# Reading a nanobody interface, one mutant at a time

The target is a PCC domain-containing protein from Actinoplanes.

Target sequence: MDIESDGSRIFVRVDRGEDVVATVRLAVERLDLSAAVVTSGVGMVQAAELGSAAGGGKRSFPGLLDLSSLSGSVLRRHGTQVARLQAVLNDARNRTVGGRLIAARCHGVVGVLLAAVDLSMDVSEPPR

Starting nanobody, numbered sequentially along the chain: EVQLVESGGGLVQAGGSLRLSCAASGFISDDLYFTWYRQAPGKEREWVAAINSDGNTFYADSVKGRFTISRDNSKNTVYLQMNSLKPEDTAVYYCNVYENLRSGETASYWGQGTQVTVSS

Modelled complex:
């Protein structure tokens, strides 16, 4: 992977053969972010796995798909990184599938844009 | 509580083989995504290989053809068979698992790592 950041805006290049979700999560770890919002993801993938919104069943798509949208969050809660990413993908006949992105292998390159979110902002009362 | 314990690291000569194990315990569902990462001295942690719950495998280009990830669901254990080892493979190897939460979020848990040293 390759990471470029201007402070709050982060571009992650996912290289061929890397898993898109794993790479995004690792980028957030490398940047030591408590929270990030994924705003876009574009590129060709294969072996995509999509879950339902309720976290139930999943479907596997072994062939090539065009990732046209990726959005969601990567957060740290009680020391554990949690992520929820939603994807829109298209096949060669422009048939669209969507769902929670569990995994997808990068074919060529995938670009992912993130925004860092400062959850360290204390919305509680200041100390007296 | 999810716990991941890596084992099987050690010192090996270039061209040799090692088999890493990652034993998982705790709140692991049958919908698990296991990943191996490694971190060489002075470098960032990098993704190495992954296996999904359907048994599909994925590899970084630098290890493809030399490393094989597999899992034994009866033991809740993931393996990384490392063949044709090179000095560049020297690193601490970490096991990671993604656990699906009821919210649709996926939690990430890390093992403590096992050292692999490849001498020329």
């Amino acid at each position: 992977m390759d990471i470029e950041s201007d402070g709050s805006r982060i571009f992650v290049r996912v290289d061929r053969g890397e898993d898109v979700v794993a790479t995004v999560r690792l980028a957030v770890e490398r940047l030591d972010l408590s929270a990030a919002v994924v705003t876009s993801g574009v590129g060709m993938v294969q072996a995509a796995e999509l879950g339902s919104a309720a976290g139930g069943g999943k479907r596997s798509f072994p062939g090539l798909l065009d990732l046209s949208s990726l959005s969601g969050s990567v957060l740290r809660r009680h020391g554990t990184q949690v992520a929820r990413l939603q994807a829109v993908l298209n096949d060669a006949r422009n048939r669209t599938v969507g769902g929670r992105l569990i995994a997808a292998r990068c074919h060529g390159v995938v670009g992912v844009l993130l925004a860092a979110v400062d959850l360290s902002m204390d919305v509680s009362e200041p100390p007296r | 509580e999810v716990q991941l314990v890596e084992s099987g690291g050690g010192l090996v000569q270039a061209g040799g083989s090692l088999r890493l194990s990652c034993a998982a315990s705790g709140f692991i569902s049958d919908d698990l995504y296991f990943t191996w990462y490694r971190q060489a001295p002075g470098k960032e942690r990098e993704w190495v290989a992954a296996i999904n719950s359907d048994g599909n495998t994925f590899y970084a280009d630098s290890v493809k053809g030399r490393f094989t990830i597999s899992r034994d669901n009866s033991k809740n254990t993931v393996y990384l068979q490392m063949n044709s080892l090179k000095p560049e493979d020297t690193a601490v190897y970490y096991c990671n698992v993604y656990e699906n939460l009821r919210s649709g979020e996926t939690a990430s848990y890390w093992g403590q790592g096992t050292q692999v040293t490849v001498s020329s």

All structures and binding outcomes here are computed predictions, not assay measurements.

## 1. Asp31→Gly/Ala107→Val

The starting design is our first incumbent. Its Asp31, in CDR1, forms a salt bridge with target Lys58, and its Ala107, in CDR3, grazes target Arg25, Thr80, Gln81 and Val82.

Against the incumbent, this mutant's predicted binding is judged about equivalent, and it is not kept. Gly31 gives up the salt bridge, while Val107 packs on target Val82 and binder Tyr98 reaches target Val21. The added packing may offset the lost charge pair.

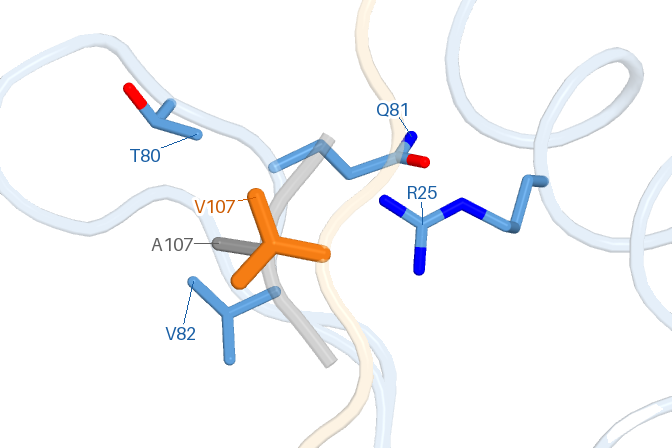
Ala107→Val near target Arg25, Thr80, Gln81 and Val82, with the old side chain gray, the new one orange and target residues blue. The close-ups each come from a single predicted structure, whose polar contacts are dashed; the description keeps to bonds found in a majority of the models.

## 2. Ser53→Trp/Tyr109→Asn

Binder Ser53, in CDR2, hydrogen-bonds to target Lys58, and Tyr109, in CDR3, rests against target Thr80.

Introduced into the incumbent, the pair produces a loss in predicted binding and is dropped. The mutant has no reliable pose, so its contacts cannot explain the result. Tryptophan may be too bulky here, or asparagine a poor substitute for a ring.

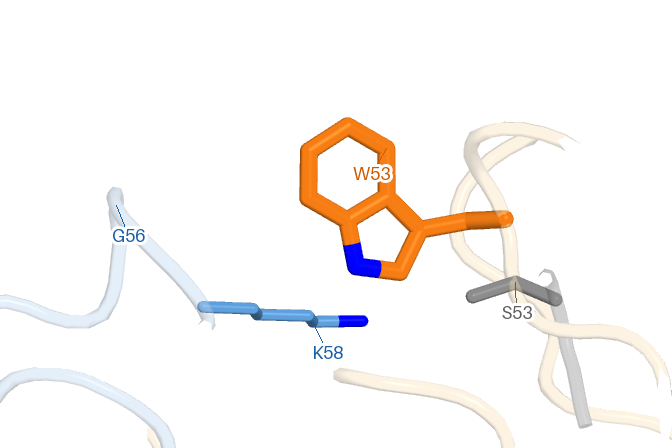
Ser53→Trp near target Gly56 and Lys58.

## 3. Asp54→Asn/Tyr98→Arg

Binder Asp54, in CDR2, hydrogen-bonds to target Ser60 and lies near the like charge of target Glu49. Tyr98, in CDR3, packs against target Arg25.

Predicted affinity after these replacements stands above the incumbent's, and this mutant takes over. Arg98 forms a salt bridge with target Asp19 and a hydrogen bond to the backbone of target Ile102. Neutral Asn54 only brushes target Lys58 but removes the repulsion. Both changes plausibly improve the match of charges, and we cannot divide the credit.

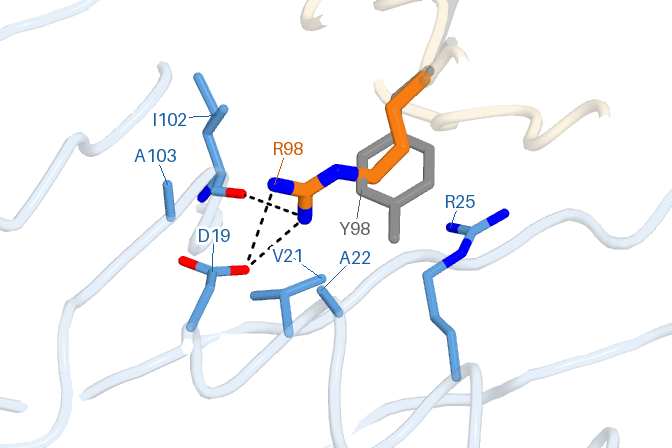
Tyr98→Arg among target Asp19, Val21, Ala22, Arg25, Ile102 and Ala103.

## 4. Asn100→Phe/Tyr109→Thr

In the incumbent's CDR3, Asn100 lightly touches target Arg100 and Ile102, while Tyr109 lies on target Thr80.

The mutant's modelled engagement with the target likely fades sharply, so the incumbent stays. No dependable pose emerges. A large ring at binder position 100 could crowd the loop, and threonine may fall short of the surface tyrosine covers.

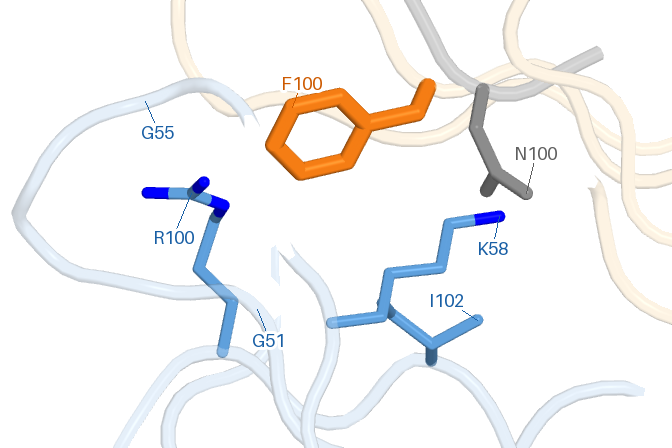
Asn100→Phe near target Lys58, Arg100 and Ile102.

## 5. Glu105→Leu/Tyr109→Pro

Binder Glu105, in CDR3, pairs with the charge of target Arg77 and packs on target Val82. Tyr109 still contacts target Thr80.

When you put these replacements into the binder, predicted affinity falls steeply, and both are discarded. The pose is uncertain, but leucine cannot form a salt bridge, and proline may distort the backbone beside binder Ser108, which bonds to the target's main chain.

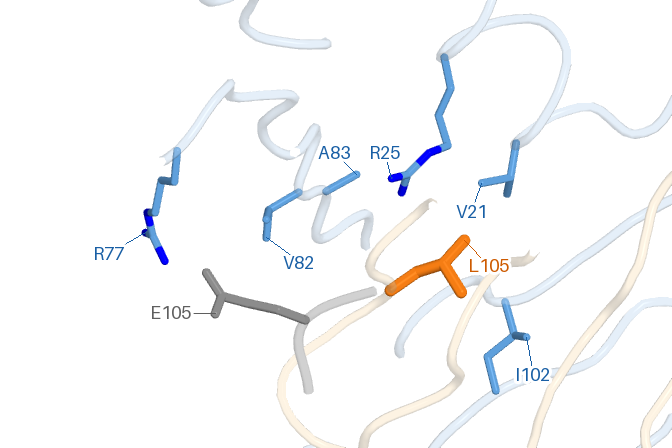
Glu105→Leu, laid onto the earlier design's pose, near target Arg25, Arg77, Val82 and Ala83.

## 6. Ser103→Tyr/Ser108→His

Both CDR3 serines bind through their backbones, Ser103 to target Arg84 and Ser108 to the backbone of target Gln81.

Predicted binding goes down a long way, and the incumbent remains. There is no trustworthy pose to inspect. Backbone hydrogen bonds require a close approach, which either larger side chain might obstruct.

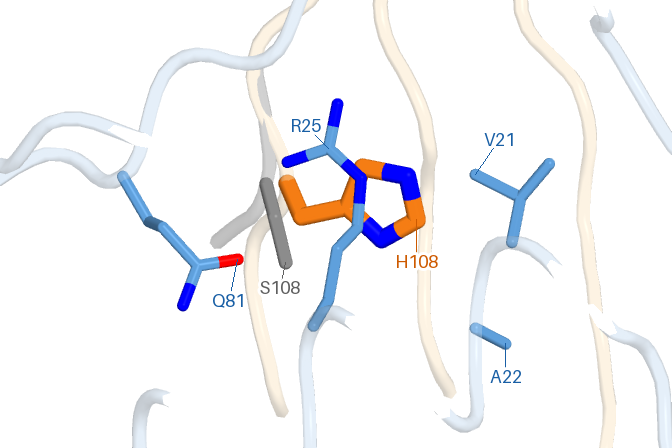
Ser108→His near target Val21, Ala22, Arg25 and Gln81.

## 7. Phe58→Trp/Gly104→Lys

Binder Phe58, in CDR2, packs against target Ala47 and Arg105. The backbone of Gly104, in CDR3, hydrogen-bonds to target Arg84 and Arg100.

Compared with the incumbent, the mutant's predicted binding is judged far worse, and it is set aside. It cannot be placed with confidence. Lysine would bring a positive charge toward those arginines and limit backbone flexibility, while tryptophan may outgrow the space phenylalanine occupies.

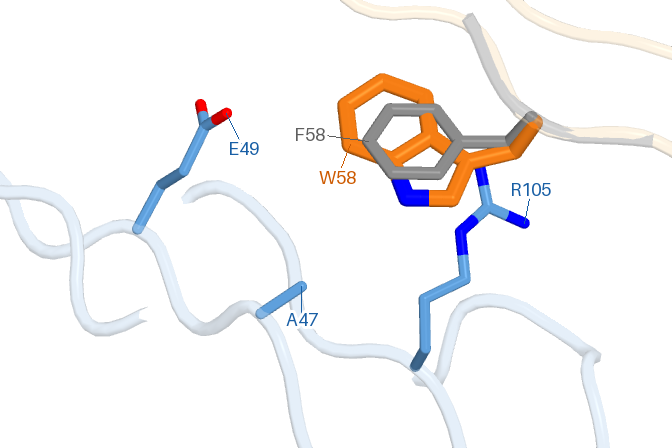
Phe58→Trp, laid onto the earlier design's pose, near target Ala47, Glu49 and Arg105.

## 8. Ser108→Ala

This replacement removes the hydroxyl from the CDR3 serine whose backbone pairs with that of target Gln81.

Introduced alone, it produces a loss in predicted binding and is not retained. The backbone bond survives, but binder Trp110 loses a hydrogen bond to target Glu29. The hydroxyl may help position this stretch of the binder, though the contacts do not establish that.

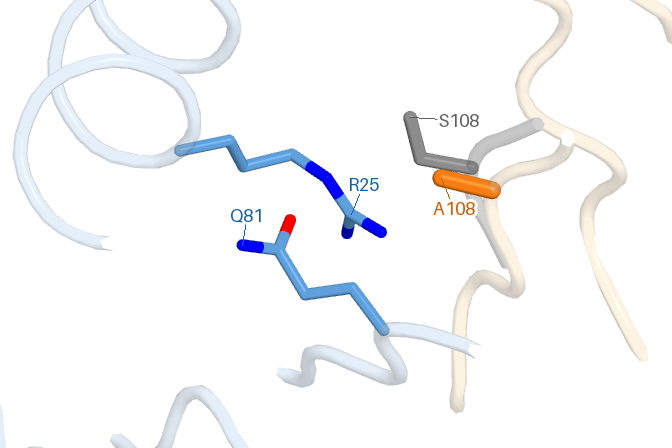
Ser108→Ala beside target Arg25 and Gln81.

## 9. Asn54→Tyr/Arg98→Phe

Binder Asn54 skims target Lys58, while Arg98 bonds to target Asp19 and the Ile102 backbone.

Predicted affinity after the change stands below that of the incumbent, which keeps its place. Tyr54 packs on target Lys58, and Phe98 on target Ala22 and Arg25. This packing apparently does not repay the loss of arginine's polar bonds, although Tyr54 could share the blame.

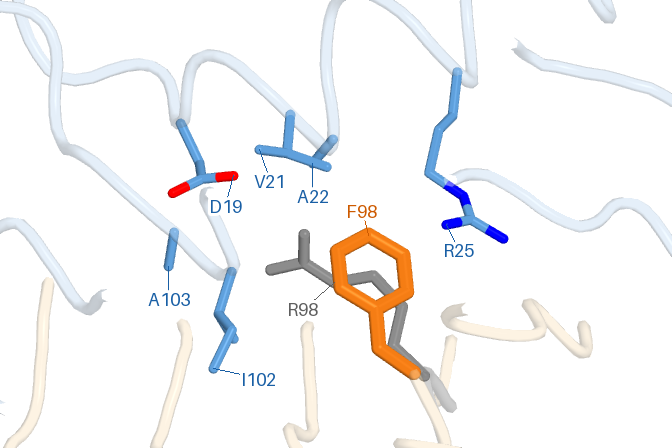
Arg98→Phe among target Asp19, Ala22, Arg25 and Ile102.

## 10. Tyr33→Thr

In the incumbent, Tyr33 of CDR1 makes only glancing contact with target Ala103.

The mutant's modelled engagement likely fades, and we keep tyrosine. Thr33 has no consistent target contact. Binder Arg98 gains packing on target Val21 and Arg25 but loses its bond to the Ile102 backbone. In this setting, tyrosine may act indirectly by supporting its neighbours.

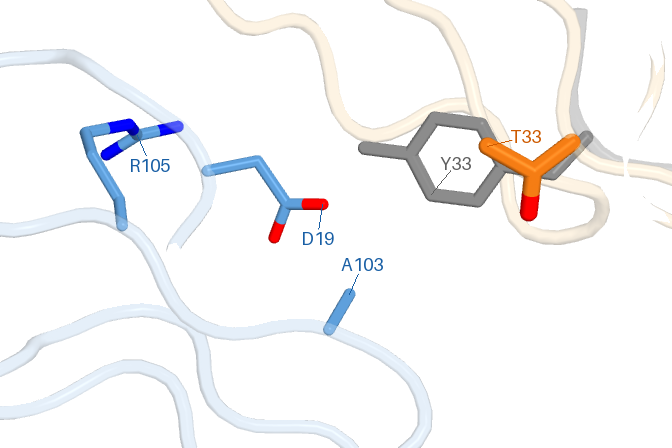
Tyr33→Thr near target Asp19, Ala103 and Arg105.

## 11. Tyr33→Phe

The same binder tyrosine, at the edge of target Ala103, now keeps its ring and sheds its hydroxyl.

When you make this replacement, predicted affinity falls, so the incumbent is unchanged. Phe33 packs on target Ala103 and binder Arg98 on target Val21, while binder Trp110 loses its bond to target Glu29. The ring alone seems insufficient here, for reasons the contacts leave unclear.

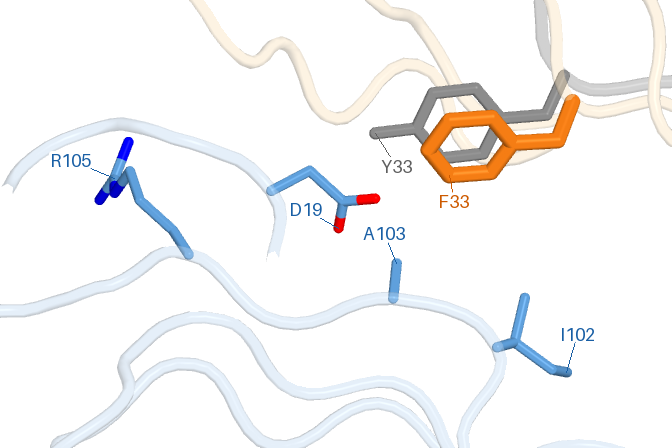
Tyr33→Phe near target Asp19, Ile102, Ala103 and Arg105.

## 12. Arg98→Met/Thr106→Tyr

Binder Arg98 holds target Asp19 and Ile102. Thr106, also in CDR3, uses its backbone to bond with target Arg25 and the Ala83 backbone.

Predicted binding goes down heavily, and the pair is rejected. No convincing pose is found. Methionine offers length without the charge to pair with target Asp19, and tyrosine may crowd a closely fitted backbone.

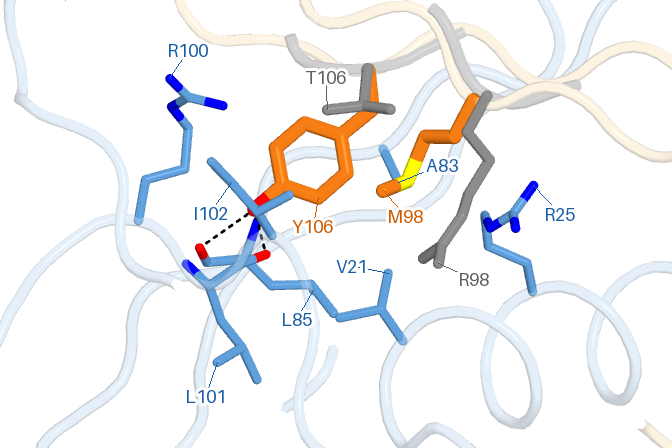
Thr106→Tyr and Arg98→Met near target Val21, Arg25, Ala83 and Ile102.

## 13. Ile28→Ala/Asn52→Leu

Binder Ile28, in CDR1, makes no sustained target contact. Asn52, in CDR2, hydrogen-bonds to target Glu49.

Set against the incumbent, this mutant's predicted binding is judged far better, and it becomes the new incumbent. Leu52 packs on target Ala103, and binder Trp47 and Phe58 gain packing on target Asp19. In the framework, the Arg45 backbone bonds to target Arg30, while Glu44 loses its salt bridge to that residue. Binder Trp110's bond to target Glu29 also goes, so it is evidently dispensable.

Ala28 stays clear of the target, making nonpolar packing by Leu52 the likelier cause, though neither replacement is tested alone.

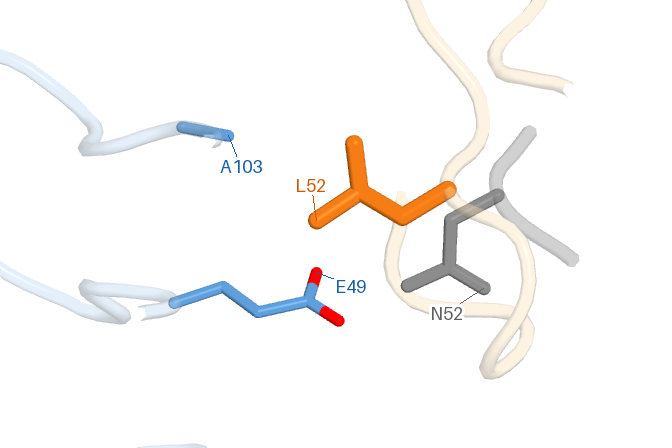
Asn52→Leu beside target Glu49 and Ala103.

## 14. Phe58→Tyr/Arg98→Asp

Binder Phe58 now lies against target Asp19, Ala47, Ala104 and Arg105. Arg98 bonds to target Asp19 and Ile102 and packs on target Arg25.

Introduced into the incumbent, the pair produces a large loss in predicted binding and is abandoned. The pose is unresolved. Asp98 would face target Asp19 with a like charge, and tyrosine's hydroxyl may not fit at binder position 58.

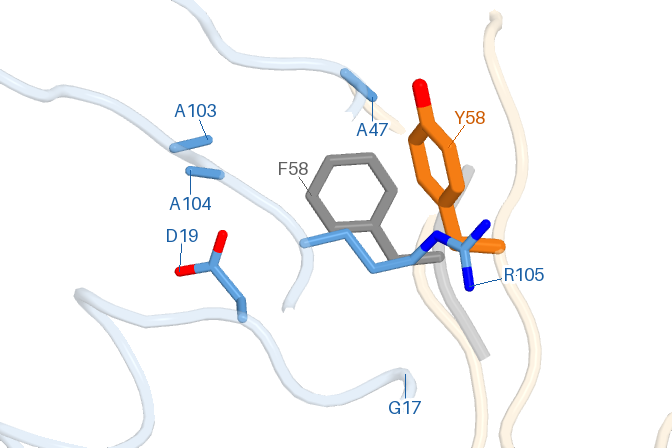
Phe58→Tyr among target Asp19, Ala47, Ala104 and Arg105.

## 15. Tyr33→Thr

In the present incumbent, binder Tyr33 hydrogen-bonds to target Glu49 and Lys58 and packs on target Ile102.

Predicted affinity after the replacement stands above the incumbent's, and Thr33 is carried forward. Threonine makes no lasting target contact, and binder Thr106 loses a bond to target Arg25. However, binder Leu52 gains packing on target Glu49, and Arg98 on target Val21.

The same replacement lowers predicted binding in mutant 10, where the binder has Ile28 and Asn52. Perhaps removing the ring helps only once leucine is there to use the room.

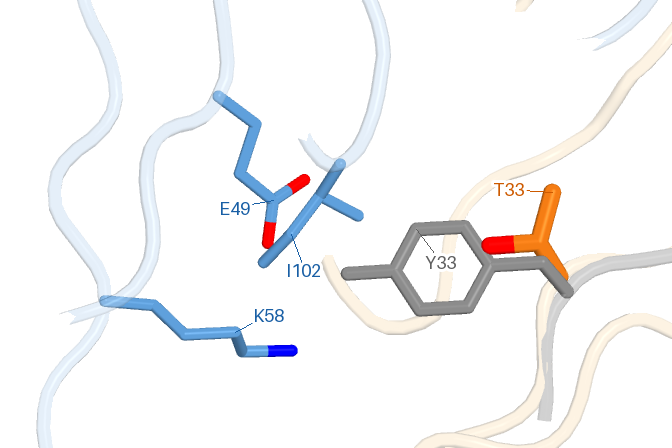
Tyr33→Thr near target Glu49, Lys58 and Ile102.

## 16. Tyr109→Ile

Binder Tyr109, which rests on target Thr80, is this time replaced by itself.

The mutant's modelled engagement likely fades, and tyrosine stays. Ile109 fails to hold contact with the target. New hydrogen bonds, from binder Asn54 to target Glu49 and from binder Thr106 to target Arg25 and Ala83, do not compensate. The ring's reach probably matters, in keeping with mutants 2, 4 and 5.

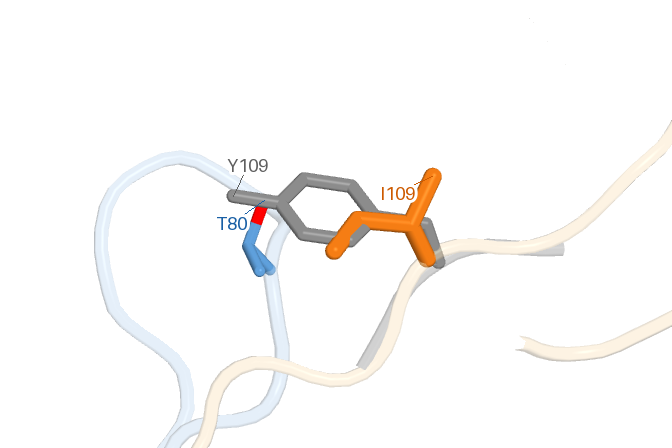
Tyr109→Ile beside target Thr80.

## 17. Phe58→Leu/Arg98→Gln

Binder Phe58 covers target Asp19, Ala47, Ala103, Ala104 and Arg105. Arg98 bonds to target Asp19 and Ile102 and lies along target Val21, Ala22 and Arg25.

When you put both replacements into the binder, predicted affinity falls markedly, and neither is kept. Leu58 packs only on target Arg105, and Gln98 merely grazes target Val21 and Arg25. Gains elsewhere, including a restored salt bridge from binder Glu44 to target Arg30, appear too small to make up for weakening both sites.

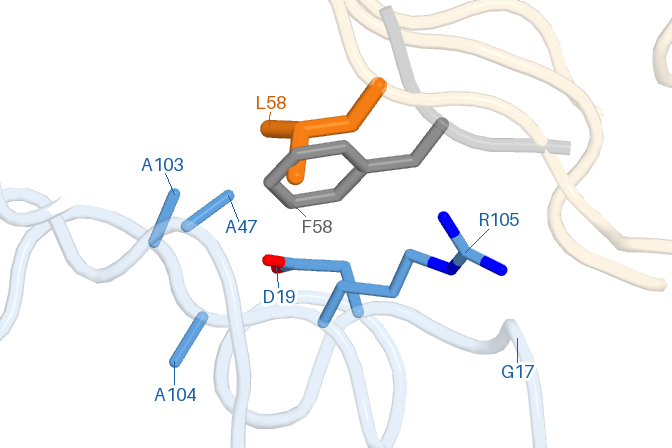
Phe58→Leu among target Asp19, Ala47, Ala103, Ala104 and Arg105.

## What the predictions favor

The best design is mutant 15, carrying Ile28→Ala/Tyr33→Thr/Asn52→Leu/Asp54→Asn/Tyr98→Arg. It is predicted to bind far better than the start, and its interface is modelled with confidence.

Final sequence: EVQLVESGGGLVQAGGSLRLSCAASGFASDDLTFTWYRQAPGKEREWVAAILSNGNTFYADSVKGRFTISRDNSKNTVYLQMNSLKPEDTAVYYCNVRENLRSGETASYWGQGTQVTVSS

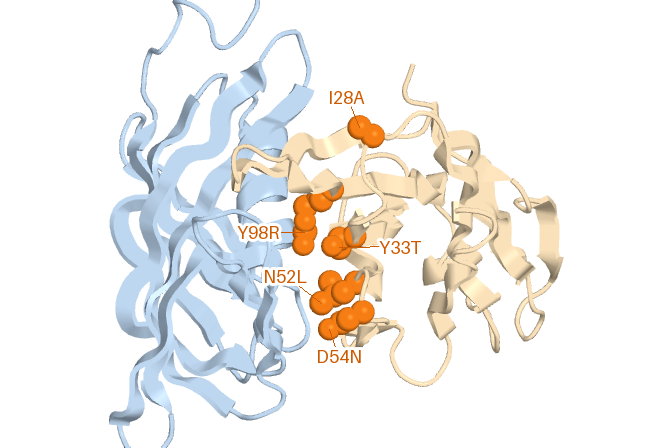
The final complex, with the target pale blue, the binder pale orange and side chains that differ from the start as orange spheres.

The predictions favor a long, positive side chain at binder position 98, pairing with target Asp19 and bonding to the Ile102 backbone. Around target Ala103 they favor nonpolar packing from binder Leu52 and Phe58, with a small residue at 33 once leucine is present. Near target Glu49, neutral Asn54 appears preferable to an acid. Positions 52, 54, 58 and 98 change only in paired replacements, so these preferences are inferences.

In CDR3, the predictions favor compact residues at 103, 104 and 106 and serine at 108, whose backbones bond to the target. They also favor keeping Glu105 opposite target Arg77 and Tyr109 against target Thr80. The binder's framework adds contacts that no mutant tests directly: Tyr37 and Arg45 on target Leu26, Trp47 on target Gly17 to Asp19, and Asp61 with target Arg16.

The changes to avoid, by these predictions, are removing or reversing the charge at binder position 98, adding bulk where CDR3 runs close to the target, and replacing the rings at 58 or 109.